# Changes to a minibinder against aminoacylase-1

The target is aminoacylase-1 from Tephritidae.

Target sequence: MSSWKDNKEIEIFREYLRIPSVHPDIDYAPTVEFLKKQSNDLGLPIAVLHPGSVEKPTVVITWVGQQPELPTIMLNSHMDVVPVYPDKWTHPPFAAEIDEEGRIFARGSQDMKCVGMQYLAAIRALRKNGVTLKRTVHVTFLPGSYERHKN

Starting binder: DFKRQFFFAALILLFGATGDEEVEKAAEELMKAFEEGDEEEAEEAFEELKKLAKENGIDPEIVELLYGLLFD

This is the structural model for those sequences.
């Protein structure tokens, strides 16, 4: 009946993309507020953490699985545009990286901000259809890299 | 494209929580078929995903609904 293009998910996605998120000076407060709304809408818990500094929050939205003792799955994304290495969930994820038309990337592109909303959209659709998961899933939204990568 | 990325994100959620290697392989075949524009391969991979969904306790109609959204 209605098109996916007119769907709320597309509008939510566009709203997220419009929040200023390009380095060097990112104010994450509007993004955190936006994610709190999404968490509330989904009915899922959210945590806002500051592991590095108070100006760089990390947001985690969690969907607790039916067997929470099993290892969790981390679906990582960013609130800014930063490369990330997201291949841990099982073993090689979809290793496709295509041209610039229709493409799916695991990392290293502006799409890492986009993928976070796609994870939430998928979660929303699955929950609407009565799906439950065995393992707990954490969707993370990391702040700008910047770089200090000293670990 | 948002719709394709949404579809594969939903597959990751549905099947990644099960850890099923055959699902990962079928999803990769579907992705490759899209890249090549091979509709027959895409449909074959999709049908395999539906079978695997059922084997993993996932309603295959959910997989079909998600797939249909790609062609909306």
């Amino acid at each position: 009946m209605s098109s996916w293009k007119d769907n709320k998910e597309i509008e939510i996605f566009r709203e997220y993309l419009r929040i200023p998120s390009v380095h060097p000076d990112i104010d994450y407060a509007p993004t955190v507020e936006f994610l709190k709304k999404q968490s509330n809408d989904l009915g899922l818990p959210i945590a806002v953490l500051h592991p590095g500094s108070v100006e760089k929050p990390t947001v985690v939205i969690t969907w607790v699985g039916q067997q929470p003792e099993l290892p969790t799955i981390m679906l990582n994304s960013h609130m800014d545009v930063v490369p990330v290495y997201p291949d841990k969930w099982t073993h090689p994820p979809f290793a496709a990286e295509i041209d610039e038309e229709g493409r799916i990337f695991a990392r290293g592109s502006q799409d890492m901000k986009c993928v976070g909303m796609q994870y939430l959209a998928a979660i929303r659709a699955l929950r609407k259809n009565g799906v439950t998961l065995k393992r707990t899933v954490h969707v993370t939204f990391l702040p700008g890299s910047y770089e200090r990568h000293k670990n | 494209d948002f719709k394709r990325q949404f579809f594969f994100a939903a597959l990751i959620l549905l099947f990644g929580a099960t850890g099923d290697e055959e699902v990962e392989k079928a999803a990769e075949e579907l992705m490759k078929a899209f890249e090549e524009g091979d509709e027959e391969e895409a449909e074959e991979a999709f049908e395999e995903l539906k079978k695997l969904a059922k084997e993993n306790g996932i309603d295959p109609e959910i997989v079909e609904l998600l797939y249909g959204l790609l062609f909306d």

All structures and binding changes described here came from computational predictions, and none was observed in an experiment.

## The first helix and the target's helical face

Trial 1 made the changes F6V+E40R. The binder's Phe6 had rested on the target's Trp4, Ala121, Ala122 and Ala125, while Glu40 had no lasting contact. The pair was expected to help and became the current lead. The binder shifted, leaving the target's Phe94 and settling Val6 against its Gln118, Ala121 and Ala122. A compact side chain may let the helices approach more closely, though Arg40, still off the interface, could have contributed.

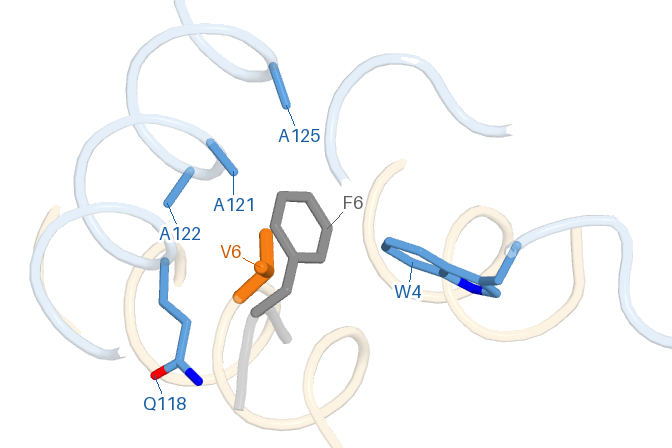
F6V near the target's Trp4, Gln118, Ala121, Ala122 and Ala125, with the old side chain gray, the new one orange and the target blue. Here and below, any dashes link polar atoms that lie close in one sampled model; the text goes by what most predictions agree on, which may be fewer bonds.

Trial 2 tried F2Q+K3I+Q5T+L13W. The binder's Phe2, Lys3 and Gln5 had covered target residues including Trp4, Phe13 and Gln118, and Leu13 had sat among the target's Ala122, Ile123, Leu126, Leu133 and Val137. The combination was predicted to be very damaging, and no reliable complex emerged. Tryptophan may be too bulky for that hydrophobic pocket, but it was not tested alone.

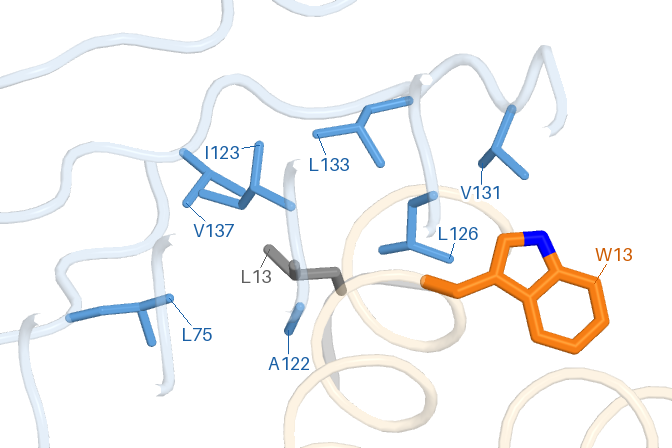
L13W among the target's Leu75, Ala122, Ile123, Leu126 and Val137.

## The fourth helix and its neighbors

In trial 3, L65N replaced a binder leucine that had lain against the target's Asn129. This was a better predicted binder and took over as the current lead. Asn65 hydrogen-bonded to Asn129, plausibly a better match for an amide than leucine offered. The binder also moved, bringing its Ala10 onto the target's Ala122 and its Lys3 into a salt bridge with the target's Asp6.

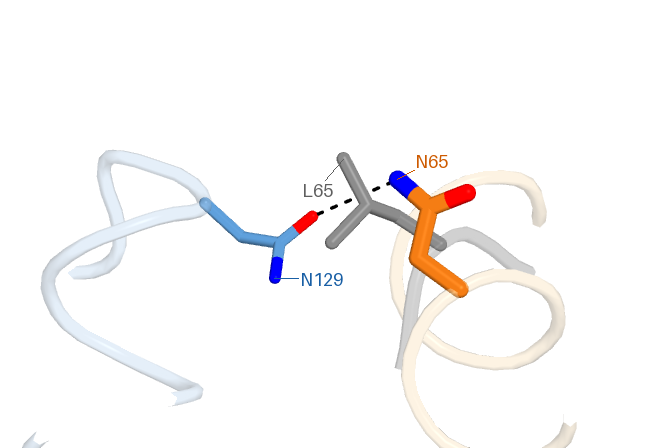
L65N beside the target's Asn129.

Trial 4 combined F2Q+V6M+L14G+L69F. On the target, Phe2 had touched Glu9, Phe13, Met117 and Gln118, Val6 the patch around Ala121, and Leu14 both Leu126 and Val131, while Leu69 had only grazed Asp6 and Ala125. The set was expected to hurt badly, and its placement could not be trusted. Glycine removes hydrophobic surface and weakens helices, making L14G one suspect among several.

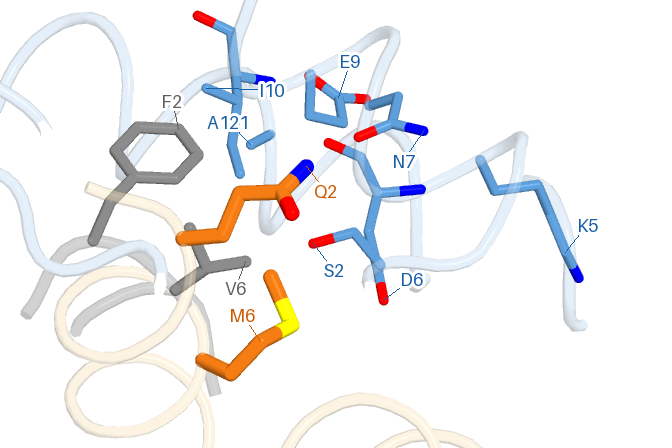
F2Q and V6M, with the variant overlaid on the earlier pose, near the target's Asp6, Glu9, Ile10 and Ala121.

Trial 5 introduced Q5N+A17S+I62V+D72Q at binder positions that had touched the target's Gln118, Arg135, Val131 and Ser2, respectively. These changes were predicted to be helpful, and all were carried forward. Asn5 and Val62 kept the same partners, Ser17 only brushed Arg135, and Gln72 had no lasting contact. The binder's Lys3 lost its salt bridge, and its Ala9 left the target's Tyr119. Nothing in these contacts accounts for the gain.

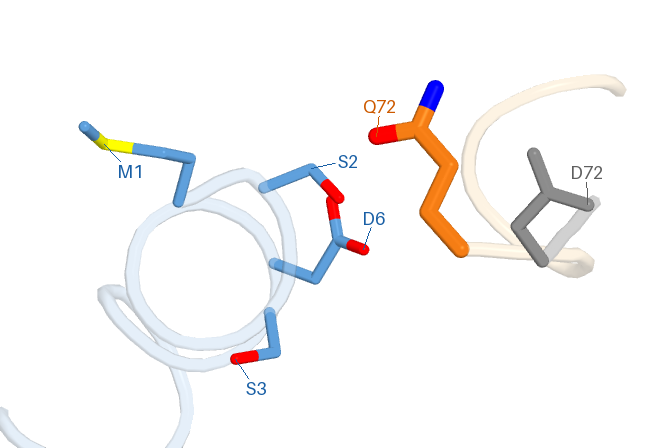
D72Q near the target's Met1, Ser2, Ser3 and Asp6.

## The hydrophobic pocket and the adjoining loop

Trial 6 tested T18F, at a binder threonine with no consistent target contact. The result was a poorer predicted binder than the current lead. The new ring reached the target's Ile73, but that extra hydrophobic contact apparently did not pay for accommodating it.

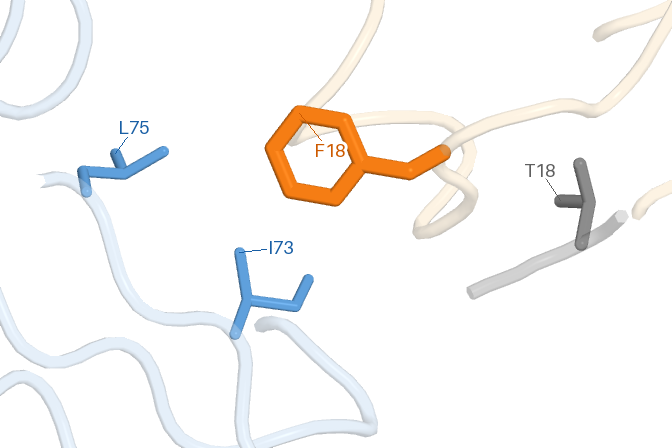
T18F near the target's Ile73 and Leu75, with the old binder overlaid on the new pose.

Trial 7 paired the same change with another, as L13I+T18F. The binder's Leu13 had been nestled against the target's Leu75, Leu126 and Val137, and Thr18 had been free. The pair was predicted to be advantageous and became the current lead.

Ile13 met the target's Leu75, Ile123 and Leu126, and Phe18 now lay on its Lys134. The binder's Ser17 gained contact with the target's Leu133 and a hydrogen bond to the Lys134 backbone, while its Ala9 returned to Tyr119. Since T18F alone was unfavorable, L13I made the difference, at least alongside Phe18. Isoleucine's branching may have seated the helix better against this loop.

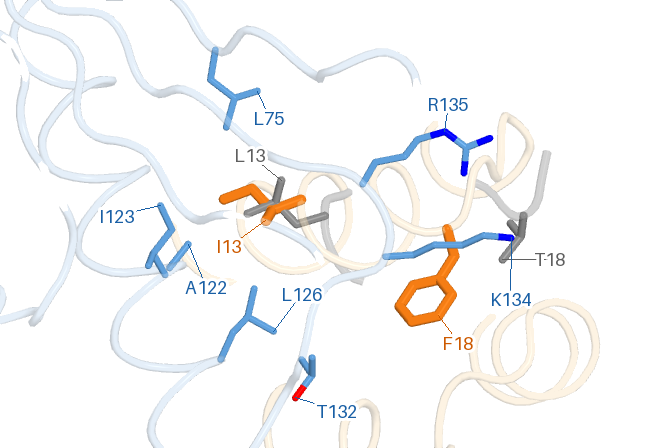
L13I and T18F with the target's Leu75, Ile123, Leu126, Lys134 and Arg135.

## Around the edge of the interface

Trial 8 applied R4I+D59N to binder residues that had no persistent contact with the target. The prediction was that they would be very harmful. Neither new side chain reached the target, and elsewhere the binder's Ile13 picked up the target's Leu133 and its Val62 picked up Asn129. The contacts leave the loss unexplained, though removing these charges might have disturbed the binder's own fold.

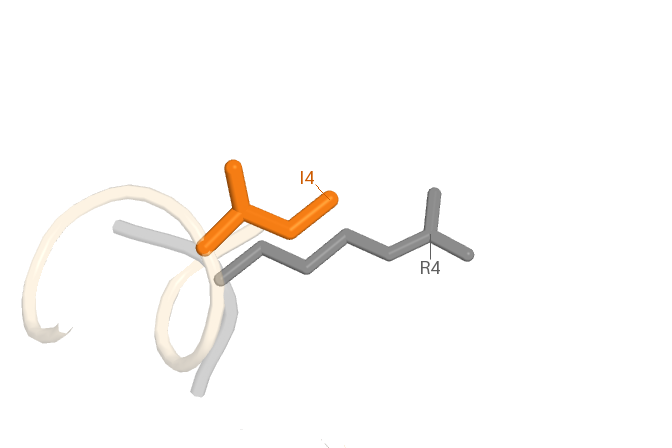
R4I, with no target residue near enough to draw.

Trial 9, E61Q, neutralized another binder residue lying clear of the target. It was predicted to be harmless but no improvement, so the current lead stayed. Gln61 also made no contact, which probably explains the indifference, although the binder's Phe2 slipped off the target's Trp4.

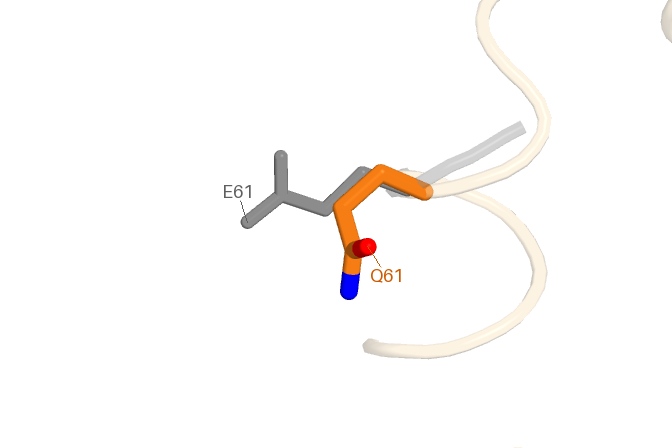
E61Q, with no target residue within drawing range.

## Along the first helix

Trial 10 made A10R+G16H. The binder's Ala10 had fitted against the target's Ala122 and Leu126, and Gly16 had skimmed its Ile73 and Arg135. This was a far poorer predicted binder, without a dependable bound structure. Both changes added bulk where the helix runs close to the target, and arginine also brought charge to a nonpolar patch, so either could have been responsible.

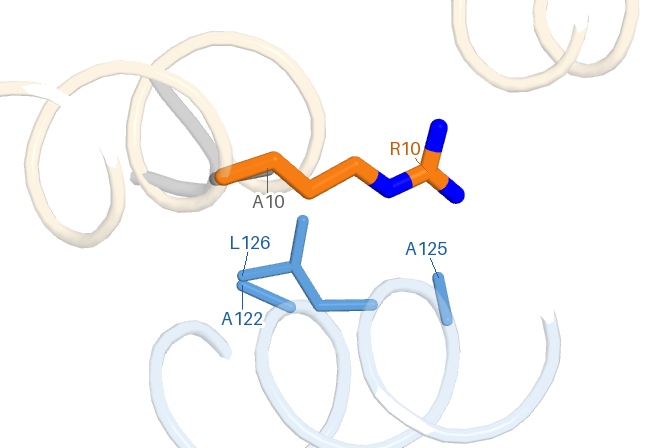
A10R near the target's Ala122, Ala125 and Leu126.

Trial 11 used I13Q+F18H, replacing the binder's isoleucine on the target's Leu75, Ile123 and Leu126 and its phenylalanine on Lys134. The changes were expected to hurt severely, and the binding mode became uncertain. Burying an amide among aliphatic side chains is a likely cost, though the histidine's share is unknown.

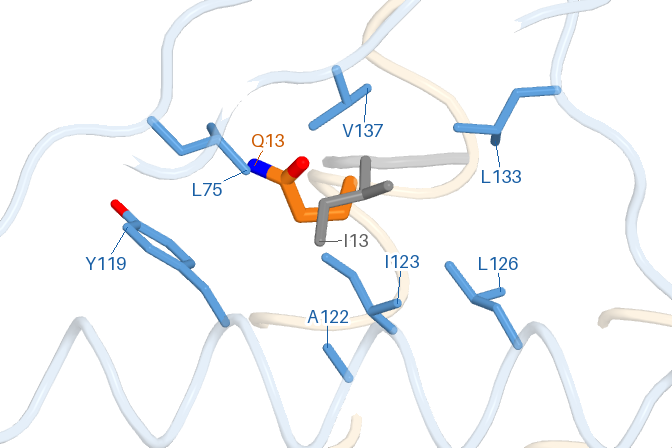
I13Q, with the variant overlaid on the earlier pose, among the target's Leu75, Ile123, Leu126 and Val137.

In trial 12, F2D+K3E made the start of the binder acidic. Phe2 had spanned the target's Trp4, Glu9, Ile10, Phe13 and Gln118, and Lys3 had leaned on Trp4. The pair was predicted to be tolerated, roughly matching the current lead without replacing it. Asp2 lost the phenylalanine's contacts, while Glu3 stayed on Trp4. That broad aromatic contact seems to have been dispensable, unless the acids compensated, as they can by stabilizing a helix's N-terminus.

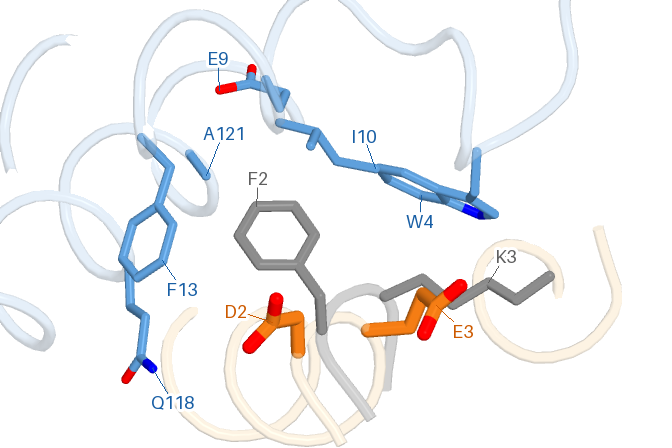
F2D and K3E near the target's Trp4, Glu9, Ile10, Phe13 and Gln118.

Trial 13 tested A9N, where the binder's alanine had touched the target's Tyr119. It was expected to make little difference and was not kept. Asn9 still lay against Tyr119, suggesting room here for a modest polar group.

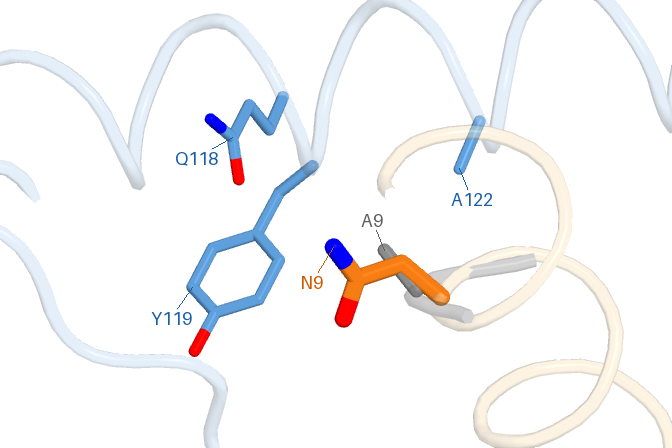
A9N beside the target's Gln118, Tyr119 and Ala122.

## The surface around the target's Ala122 and Leu126

Trial 14 brought in L66Q+Q72L. The binder's Leu66 had pressed on the target's Leu126, and Gln72 had lightly touched its Ser2, Ser3 and Trp4. Together they were predicted to be highly damaging. Gln66 still reached Leu126, but Leu72 had no lasting partner. The binder's Ala10 left the target's Ala122, its Leu14 left Leu126, and its Asn65 lost the hydrogen bond to Asn129. A polar residue at 66 may have loosened this whole cluster, although it was never tried separately.

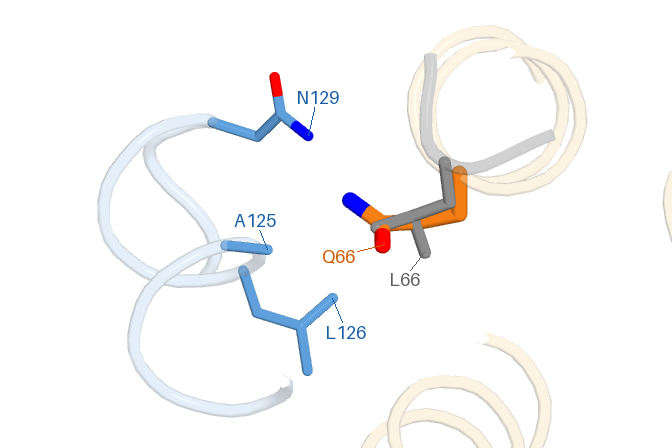
L66Q near the target's Ala125, Leu126 and Asn129.

Trial 15 exchanged hydrophobic residues through V6I+I13A+L14I+V62L. Val6 had sat by the target's Ala121 and Ala122, Ile13 in the pocket by Leu75, Leu14 on Leu126 and Val131, and Val62 on Val131. The variant was a much poorer predicted binder and could not be placed with confidence. Shape apparently mattered as well as hydrophobicity, but the individual effects were not separated.

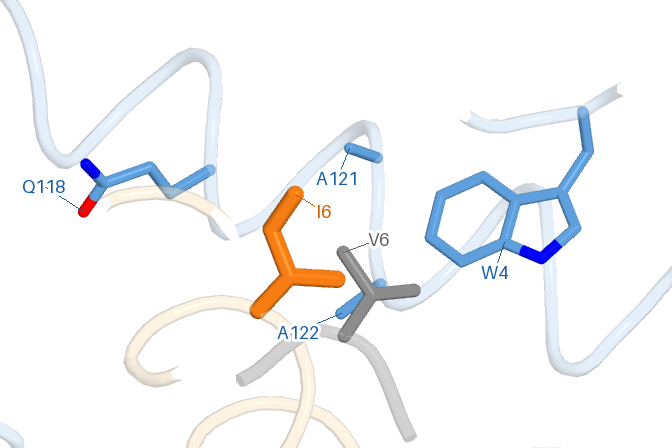
V6I near the target's Trp4, Gln118, Ala121 and Ala122.

Trial 16 was A10G+Q72E. The binder's Ala10 had contacted the target's Ala122 and Leu126, while Gln72 had grazed the target's N-terminal loop. A large loss followed, with the pair predicted to be very harmful. Gly10 scarcely reached the alanine's partners, and Glu72 only brushed the target's Ser2 and Ser3. Losing a well-placed methyl group and some helix stability is plausible, though the added charge may also have counted.

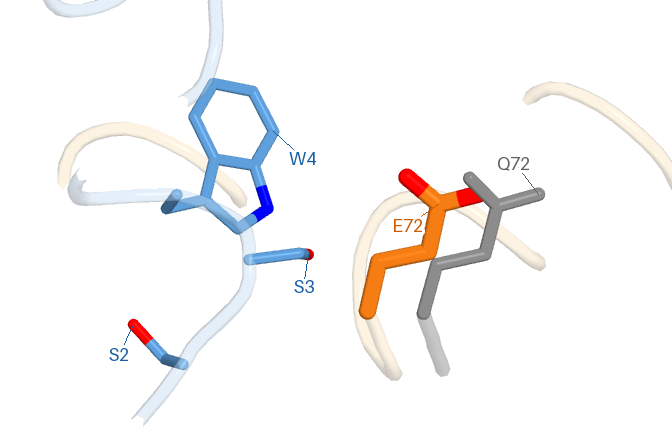
Q72E near the target's Ser2, Ser3 and Trp4.

Trial 17 made V6L alone, at the binder valine resting on the target's Gln118, Ala121 and Ala122. It was expected to hurt considerably. Leu6 kept both alanines but lost Gln118, and farther along the helix Ser17 lost a backbone hydrogen bond to the target's Arg135. The longer side chain may have propped the helix away from this shallow surface.

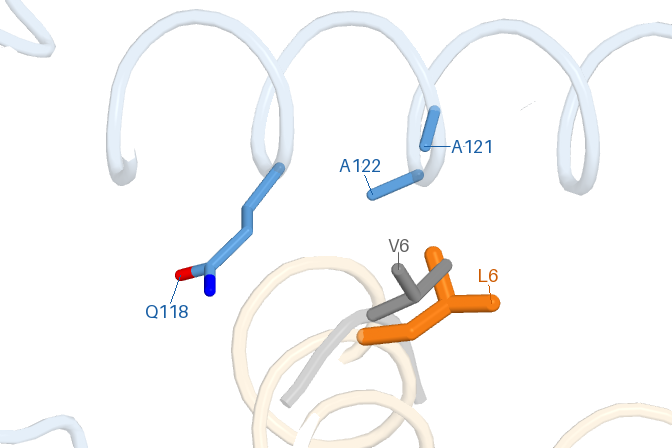
V6L against the target's Gln118, Ala121 and Ala122.

Trial 18 isolated I13A, trimming the binder residue that had filled the space between the target's Leu75, Ile123 and Leu126. This too was predicted to be severely damaging. Ala13 made only glancing contact with the target's Leu75, Leu126, Leu133 and Val137, presumably leaving the pocket underfilled. This change could by itself account for the loss in trial 15.

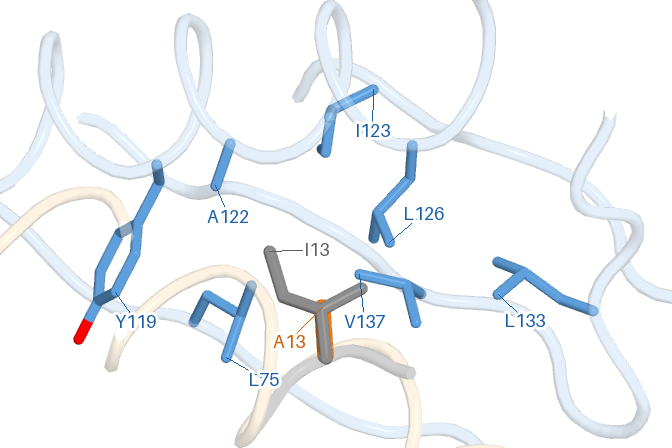
I13A among the target's Leu75, Ile123, Leu126, Leu133 and Val137.

## The target's loop at Lys134 and Arg135

Trial 19 combined S17V+Q72L. The binder's Ser17 had touched the target's Leu133 and hydrogen-bonded to the backbone of its Lys134 and Arg135, while Gln72 had skimmed the target's N-terminal loop. The outcome was a far poorer predicted binder. Val17 held no contact, the binder's Phe18 came off Lys134, and Leu72 barely reached the target's Ser3 and Trp4. Valine lacks a hydroxyl and may crowd the loop, though Q72L, also present in trial 14, cannot be cleared.

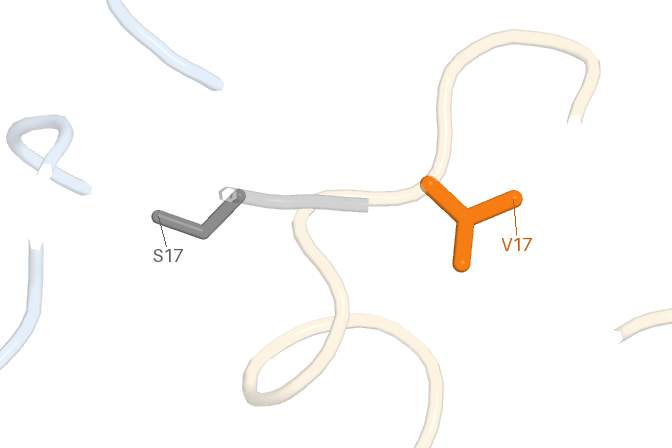
S17V, with the old binder overlaid on the new pose and no target residue near enough to draw.

## What the target wants from a binder

The best design came from trial 7 and carried Q5N+F6V+L13I+A17S+T18F+E40R+I62V+L65N+D72Q. It was a far better predicted binder than the start, with a confidently modelled interface.

Final binder: DFKRNVFFAALIILFGSFGDEEVEKAAEELMKAFEEGDEREAEEAFEELKKLAKENGIDPEVVENLYGLLFQ

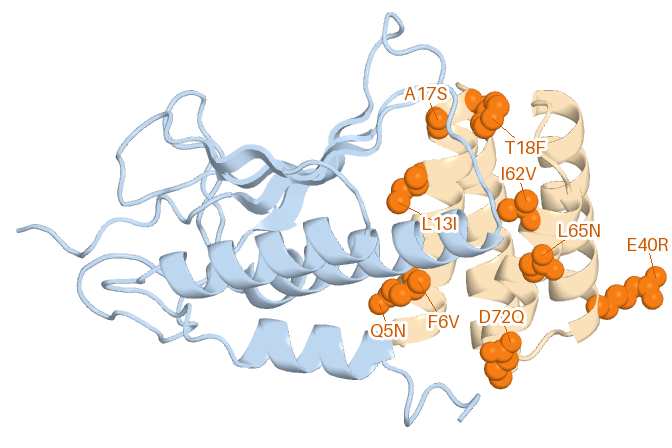
The final complex, with the target pale blue, the binder pale orange and side chains that differ from the start as orange spheres.

The predictions favor a closely seated first helix, with valine at binder position 6 over the target's Ala121 and Ala122, and isoleucine at 13 filling the pocket formed by its Leu75, Ile123 and Leu126. On less direct evidence, they favor alanine at binder position 10 and aliphatic residues at 14, 62 and 66 around the target's Leu126 and Val131.

At the margins they favor small hydrogen-bonding side chains, with the binder's Asn65 facing the target's Asn129 and its Ser17 facing the Lys134 and Arg135 backbone. The binder's Phe18 was favorable only together with Ile13, while positions 2, 3, 9 and 61 tolerated the polar changes in trials 9, 12 and 13.

The clearest things to avoid in the binder are leucine at 6 and alanine at 13. Combined changes also warn against tryptophan or glutamine at 13, arginine or glycine at 10, valine at 17, glutamine at 66, and removing the charges at 4 and 59 together.